Mutational Analysis of a Nanobody Modelled Against a DUF4351 Domain

The nanobody covered a helical surface of a DUF4351 domain-containing protein from Cylindrospermopsis raciborskii, where aromatic and aliphatic side chains lay beside several charged ones. All structures and effects described here were computed, and none was measured experimentally.

Target sequence: KNAIAFFSWIRDRFVKKAIAMVIRQLTRRLGELSEQRLGQIRQLSVPQLEALAESLLDFRQISDLEAWLK

Starting nanobody: QVQLQESGGGLVQAGGSLRLSCTTSGLAFSFDALSWFRQAPGEEREFVGAIDRESGRTDYADSVKGRFTISRDNAKNTFYLQMNSLKTEDTAVYYCAALGPDDRSPFRLALYWGQGTQVTVSS

Modelled complex:
């Protein structure tokens, strides 16, 4: 009962930290991201975040991210 | 290579106490929680309790609340399960498990299991 909630809360905290690292990587590669883009990234599912983390290695400009998010 | 080793199991009379240890070994391992599970013969593995590494917050199964306590040795990567007021129903193999990064995805956590230690509570 409480175990499921306890582990879910820890998993959510972990994912939020991982999202923050992805955003840091994107900012380093592409510059400051708009609040719209940050909001989109924070709403991604784990499989989508996994795909983004692989794709961002090839991003060179902000339009690459914008295309990926469409 | 995460390695978890339980120790401290044994035979104890009902009403007695026992202290289990879980030691992580070797490599620096970052994990988010340390938990204890148990498995009696013919039963599925059951959650006993857990401690959040970051906050120190604990949670326990209803069947053990008030009797079992998880603690940590701040000087070492060793965690304890103090079991008081033991009952024959507590007889099981006890496992520690670390909840930490899954090596297949930076966005997922996995449980990493120890080998287990037998606790037998006689009436």
């Amino acid at each position: 009962k409480n175990a499921i909630a306890f582990f879910s809360w820890i998993r959510d905290r972990f994912v939020k930290k991982a999202i923050a690292m992805v955003i840091r990587q994107l900012t380093r590669r592409l510059g400051e991201l708009s609040e719209q883009r940050l909001g989109q990234i924070r709403q991604l599912s784990v499989p989508q975040l996994e795909a983004l983390a692989e794709s961002l290695l090839d991003f060179r400009q902000i339009s690459d991210l914008e295309a990926w998010l469409k | 290579q995460v390695q978890l080793q339980e120790s401290g199991g044994g035979l104890v009379q009902a009403g007695g106490s026992l202290r289990l240890s879980c030691t992580t070994s070797g490599l620096a391992f970052s994990f988010d929680a340390l938990s204890w599970f148990r498995q009696a013969p013919g039963e599925e593995r059951e959650f006993v309790g857990a401690i959040d590494r970051e906050s120190g917050r604990t949670d326990y199964a209803d069947s053990v609340k008030g009797r079992f306590t998880i603690s940590r040795d701040n000087a070492k990567n060793t965690f304890y399960l103090q079991m008081n007021s033991l009952k024959t129903e507590d007889t099981a193999v006890y496992y520690c498990a670390a909840l930490g990064p899954d090596d297949r995805s930076p966005f997922r956590l996995a449980l990493y299991w120890g080998q287990g230690t037998q606790v037998t509570v006689s009436s």

Residues were numbered sequentially along each chain, without an antibody numbering scheme. Every mutation was in the nanobody, and each trial was compared with the baseline, the best design up to that point.

1. F107V/L109D altered two CDR3 residues. Phe107 had rested against target Ala18, Val22, Leu49, Glu50 and Ala53, and Leu109 against target Ile10, Arg11 and Phe14. The pair was expected to reduce affinity greatly. No reliable complex was obtained, perhaps because valine was too short and aspartate brought charge to a largely nonpolar site.

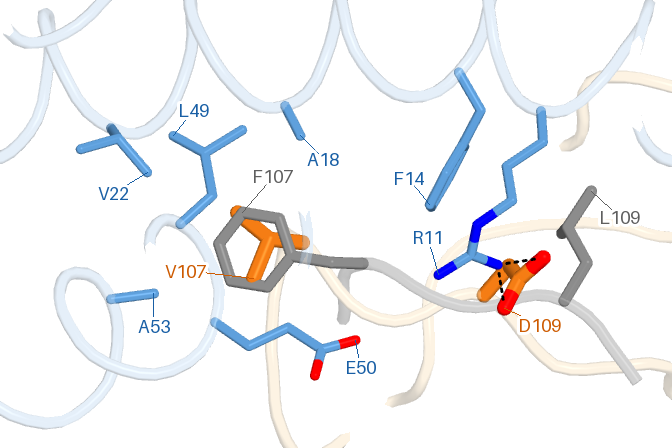
F107V/L109D near target Arg11, Phe14, Val22 and Leu49, with old side chains gray, new ones orange and target residues blue. Only one of the repeated predictions is pictured each time, with dashes for its possible hydrogen bonds; the text follows the consensus of the predictions, so the two can differ.

2. L99Q/L109Y replaced two CDR3 leucines: Leu99, which touched target Phe7 and Ile10, and Leu109, beside target Phe14. A large predicted loss followed, and the binding mode became uncertain. Glutamine's polarity, tyrosine's bulk or both may have disrupted the packing.

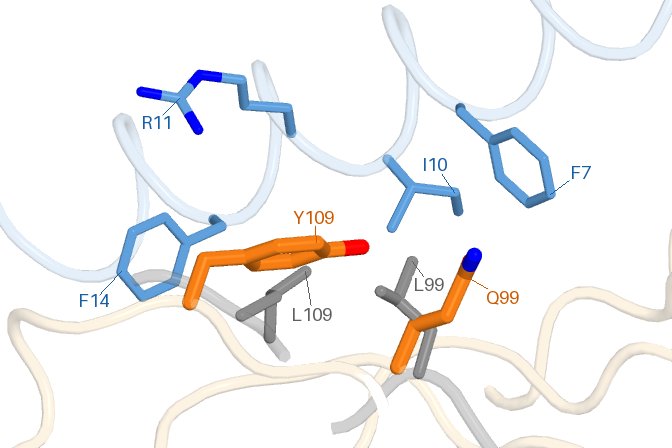
L99Q/L109Y with target Phe7, Ile10, Arg11 and Phe14.

3. R108H changed a CDR3 arginine that lay against target Val46 and formed a salt bridge with target Glu50. It was predicted to destabilize the complex. Histidine kept the Val46 contact but lost the bridge, probably because it is shorter and mostly uncharged.

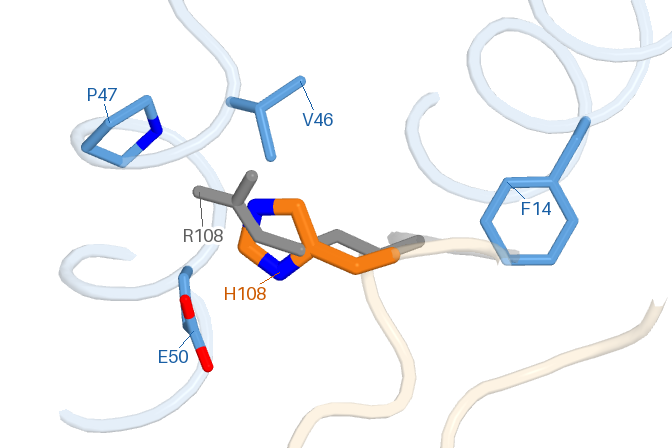
R108H with target Val46, Pro47 and Glu50.

4. P106E/R108L replaced the same arginine together with Pro106, which only grazed target Phe14 and Ala18. The predicted loss was large, with no dependable placement of the nanobody. Leucine could not pair with target Glu50, and exchanging proline for glutamate may have added repulsion or loosened the loop.

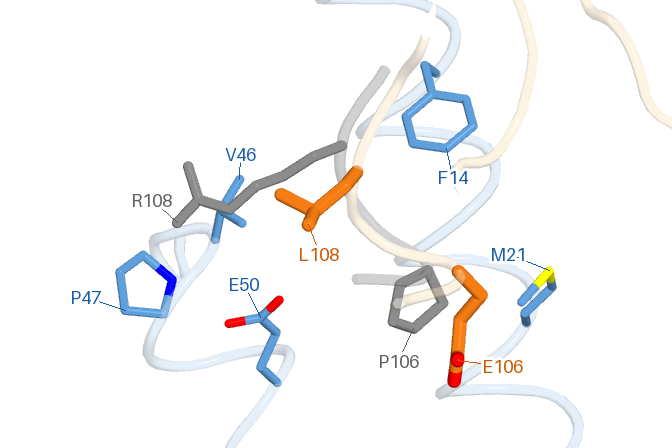
P106E/R108L with target Phe14, Val46 and Glu50.

5. G100A/L111M changed two CDR3 residues that had no consistent contact with the target. The combination was expected to enhance affinity and became the baseline. Met111 reached target Phe7, while nanobody Leu99 lost its contact with that ring and Ala100 made none with the target. Flexible methionine may have fitted the ring well, and alanine may have stiffened the loop, but their contributions were not separated.

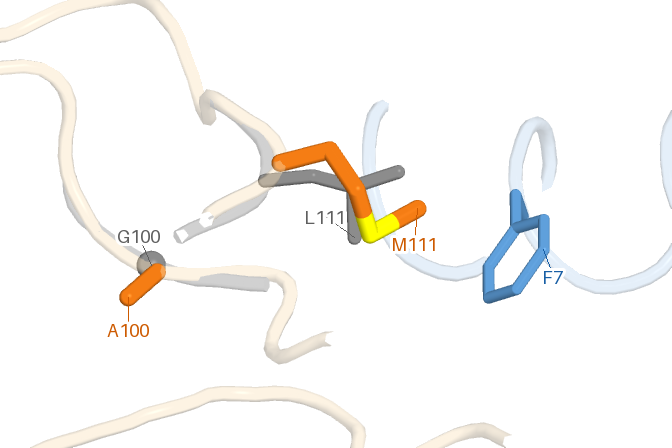
G100A/L111M with target Phe7.

6. I51A/L99R/P101V combined changes in CDR2 and CDR3. Ile51 had brushed target Phe6, Leu99 now met target Ile10 and Arg11, and Pro101 lay on target Phe14. Together they were predicted to destabilize the complex severely, and no trustworthy model emerged. Placing arginine beside target Arg11 was one plausible cause; losing the proline's constraint or Ile51's support of the fold were others.

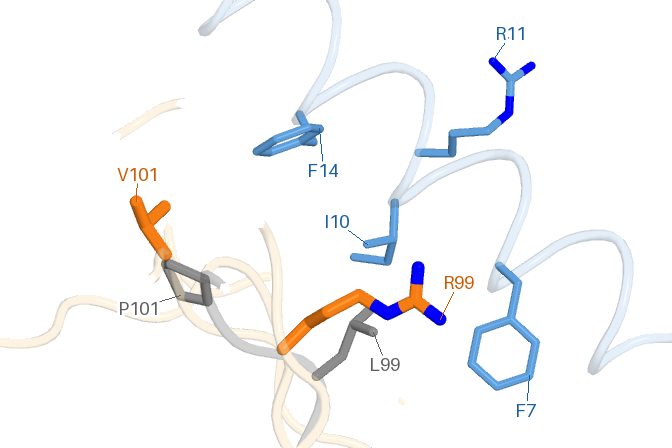
I51A/L99R/P101V, showing positions 99 and 101 with target Ile10, Arg11 and Phe14.

7. F29S/F31I/D32A remodelled CDR1, where neither phenylalanine regularly touched the target and Asp32 contacted target Ile10. The result was a predicted gain, and all three were carried forward. Ala32 only skimmed target Ile10 and Arg13, positions 29 and 31 stayed clear, and nanobody Ser105 gained packing against target Glu50. These small shifts did not readily explain the gain.

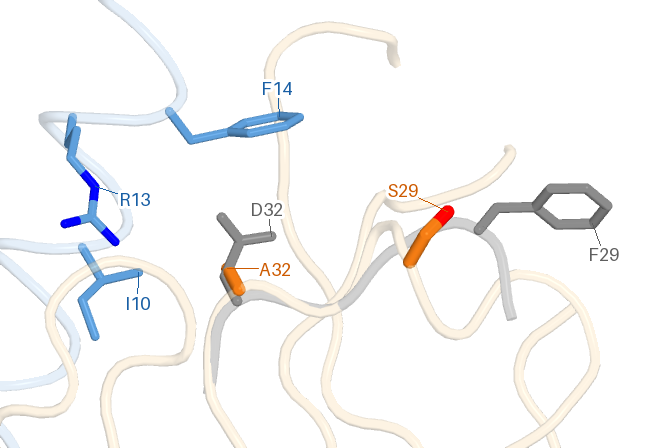
F29S/F31I/D32A, showing positions 29 and 32 with target Ile10, Arg13 and Phe14.

8. T58I/L99N replaced CDR2 Thr58, at the fringe of target Phe6, and Leu99, which lay against target Ile10 and Arg11. This was expected to reduce affinity. Ile58 made no lasting contact, and Asn99 moved to target Phe7. Despite some new packing elsewhere, nanobody Leu109 lost a backbone hydrogen bond to target Arg11. A polar amide may have been a poor substitute for leucine here.

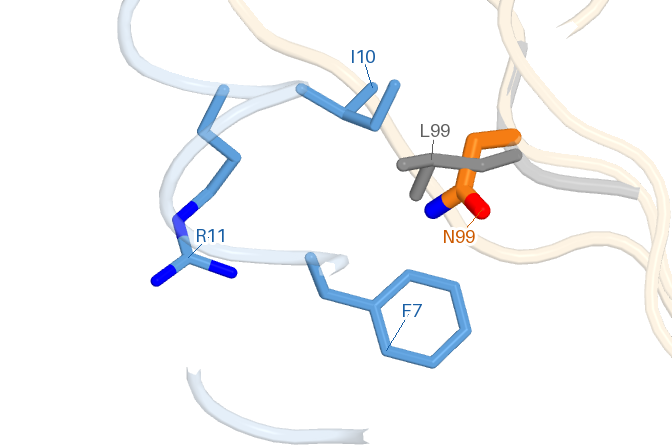
T58I/L99N, showing position 99 with target Phe7, Ile10 and Arg11.

9. L109S shortened the leucine that contacted target Ile10, Arg11 and Phe14 and bonded to Arg11 through its backbone. This single mutation gave a large predicted loss. Serine hydrogen-bonded to Arg11 and still touched Phe14, but no longer packed against Ile10 or Arg11. A polar bond apparently could not replace leucine's buried nonpolar surface.

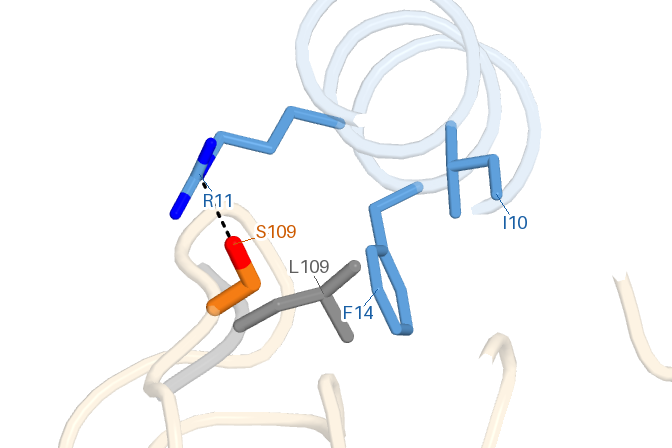
L109S with target Ile10, Arg11 and Phe14.

10. F107S/R108P removed the ring lying between target Ala18 and Leu49 and the arginine paired with target Glu50. Affinity was expected to fall sharply, and the complex could not be modelled with confidence. Neither replacement could supply the original chemistry, and proline may also have distorted the loop.

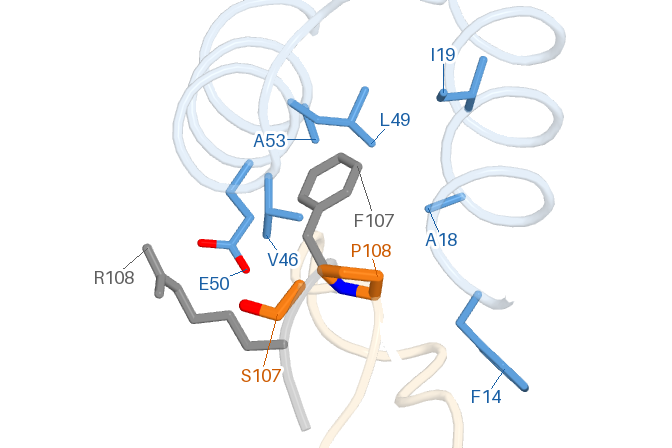
F107S/R108P with target Ala18, Val46, Leu49, Glu50 and Ala53.

11. D103P changed a CDR3 aspartate that had no persistent target contact. It was predicted to stabilize the complex and joined the baseline. Pro103 also stood clear of the target, so contacts did not explain the result. Proline restricts the backbone and may have held the loop in its bound shape.

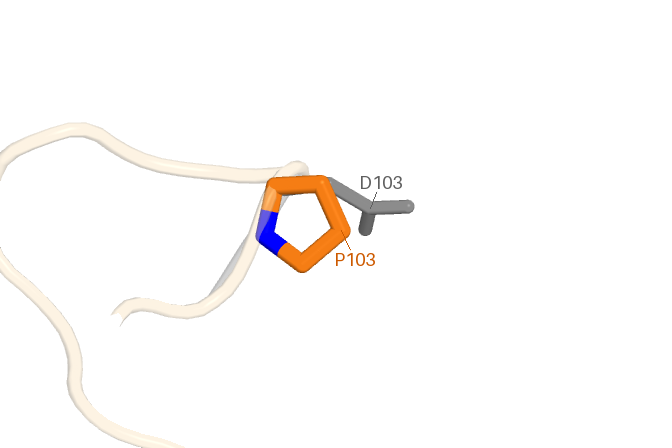
D103P, with no target residue near enough to be drawn.

12. A50K lengthened a CDR2 alanine nestled against target Phe6 and Phe7. A predicted loss resulted. Lysine hydrogen-bonded to the Phe6 backbone and retained Phe7. However, nanobody Phe47 lost target Ala3 and Phe7, and nanobody Asp59 lost Phe6, although nanobody Ala33 and Phe37 gained contacts. The rearrangement suggested too little room for a long, charged side chain.

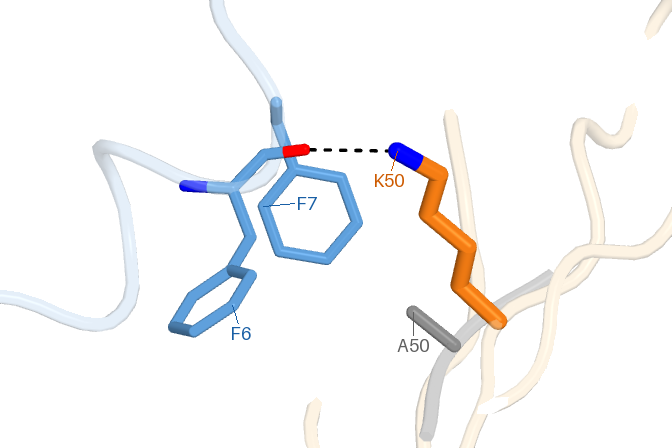
A50K with target Phe6 and Phe7.

13. E54R/P101G altered CDR2 Glu54, which formed salt bridges with target Arg13 and Lys17, and Pro101, which rested on target Phe14. The pair was expected to reduce affinity. Arg54 lost both bridges and brought positive charge close to Arg13, while Gly101 no longer held Phe14. Repulsion and lost packing could each have contributed.

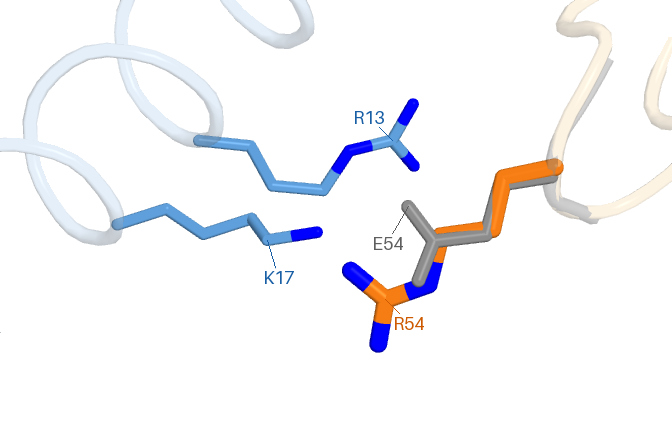
E54R/P101G, showing position 54 with target Arg13 and Lys17.

14. A33W/R57M/T58Y changed CDR1 Ala33, which lightly touched target Phe7 and Ile10, along with CDR2 Arg57 and Thr58, which respectively packed against and grazed target Phe6. The predicted loss was large. Trp33 contacted Phe6, Phe7 and Ile10, but Met57 and Tyr58 did not engage the target. Nanobody Ser35 and Phe47 lost Phe7, and nanobody Ala50 lost Phe6. Tryptophan may have pushed the surfaces out of register, and a new salt bridge from nanobody Asp59 to target Lys1 did not compensate.

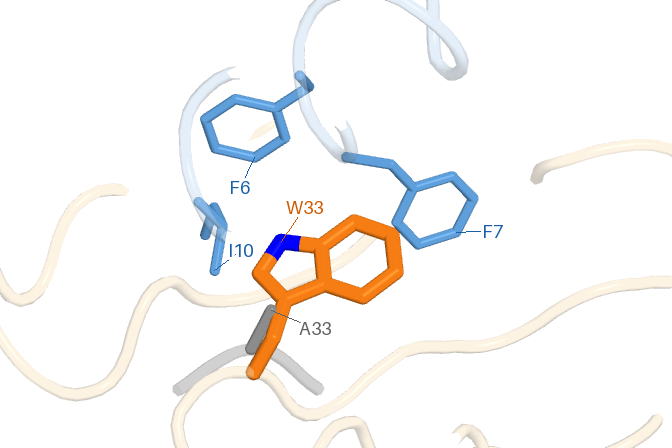
A33W/R57M/T58Y, showing position 33 with target Phe6, Phe7 and Ile10.

15. A32D restored the original aspartate in place of an alanine that skimmed target Ile10 and Arg13. Predicted affinity was essentially unchanged, and the baseline kept alanine. Asp32 made only glancing contacts with those residues and target Phe14. This suggested that the predicted gain in trial 7 owed more to the changes at positions 29 and 31.

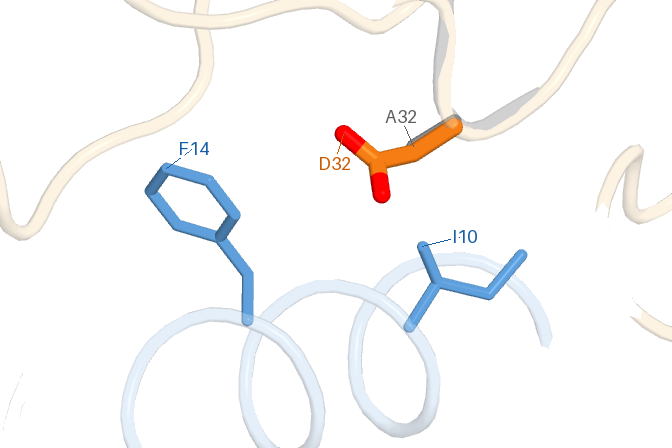
A32D with target Ile10 and Phe14.

16. A33V/S105T enlarged Ala33, close to target Phe7 and Ile10, and CDR3 Ser105, which packed against and hydrogen-bonded to target Glu50. The pair was predicted to destabilize the complex strongly. Thr105 lost the hydrogen bond. Val33 reached target Phe6, Phe7 and Ile10, but nanobody Ser35 and Ala50 lost Phe7, and nanobody Leu99 lost Ile10. As in trial 14, bulk at position 33 may have displaced neighbouring residues, though it was never tested alone.

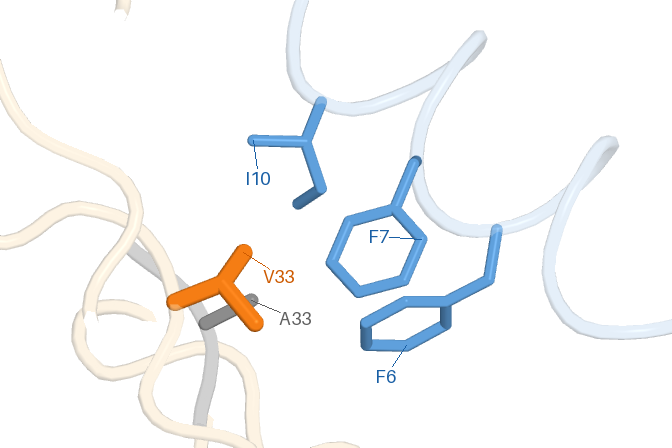
A33V/S105T, showing position 33 with target Phe6, Phe7 and Ile10.

17. F107L substituted an aliphatic side chain for the ring touching target Ala18, Val22, Leu49, Glu50 and Ala53. It was expected to reduce affinity greatly. Leucine no longer reached Val22 or Ala53, and nanobody Ser105 lost its hydrogen bond to Glu50. Hydrophobicity alone seemed insufficient without the ring's reach and shape.

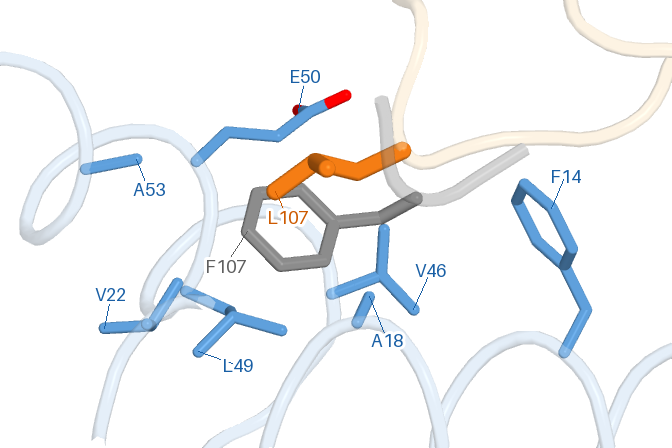
F107L with target Ala18, Val22, Leu49, Glu50 and Ala53.

The best design was the baseline from trial 11, carrying F29S/F31I/D32A/G100A/D103P/L111M. It had a confidently modelled interface and a large predicted gain over the starting nanobody.

Final nanobody: QVQLQESGGGLVQAGGSLRLSCTTSGLASSIAALSWFRQAPGEEREFVGAIDRESGRTDYADSVKGRFTISRDNAKNTFYLQMNSLKTEDTAVYYCAALAPDPRSPFRLAMYWGQGTQVTVSS

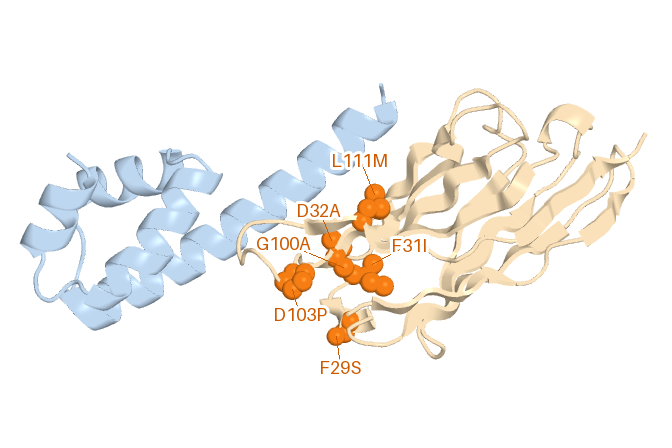
The final complex, with the target pale blue, the nanobody pale orange and side chains differing from the start as orange spheres.

The predictions favored a binder that preserved close nonpolar packing in CDR3. The clearest preferences were phenylalanine at position 107, spanning target Ala18, Val22, Leu49 and Ala53, and leucine at 109, against target Ile10, Arg11 and Phe14. Combined mutations also supported keeping Leu99 and Pro101. Around target Phe6 and Phe7, small residues at nanobody positions 33 and 50 were favored, with Met111 reaching Phe7.

The favored polar residues complemented the target's charges. Nanobody Arg108 and Ser105 engaged target Glu50, while nanobody Glu54 and the untested Asp52 faced target Arg13, with Glu54 also reaching Lys17. Predicted gains came from the periphery, including proline at 103 and the smaller pair at 29 and 31. The models argued against shrinking the hydrophobic anchors or making them polar, breaking salt bridges, and crowding the target's Phe6 and Phe7 rings, even when the added bulk made new contacts.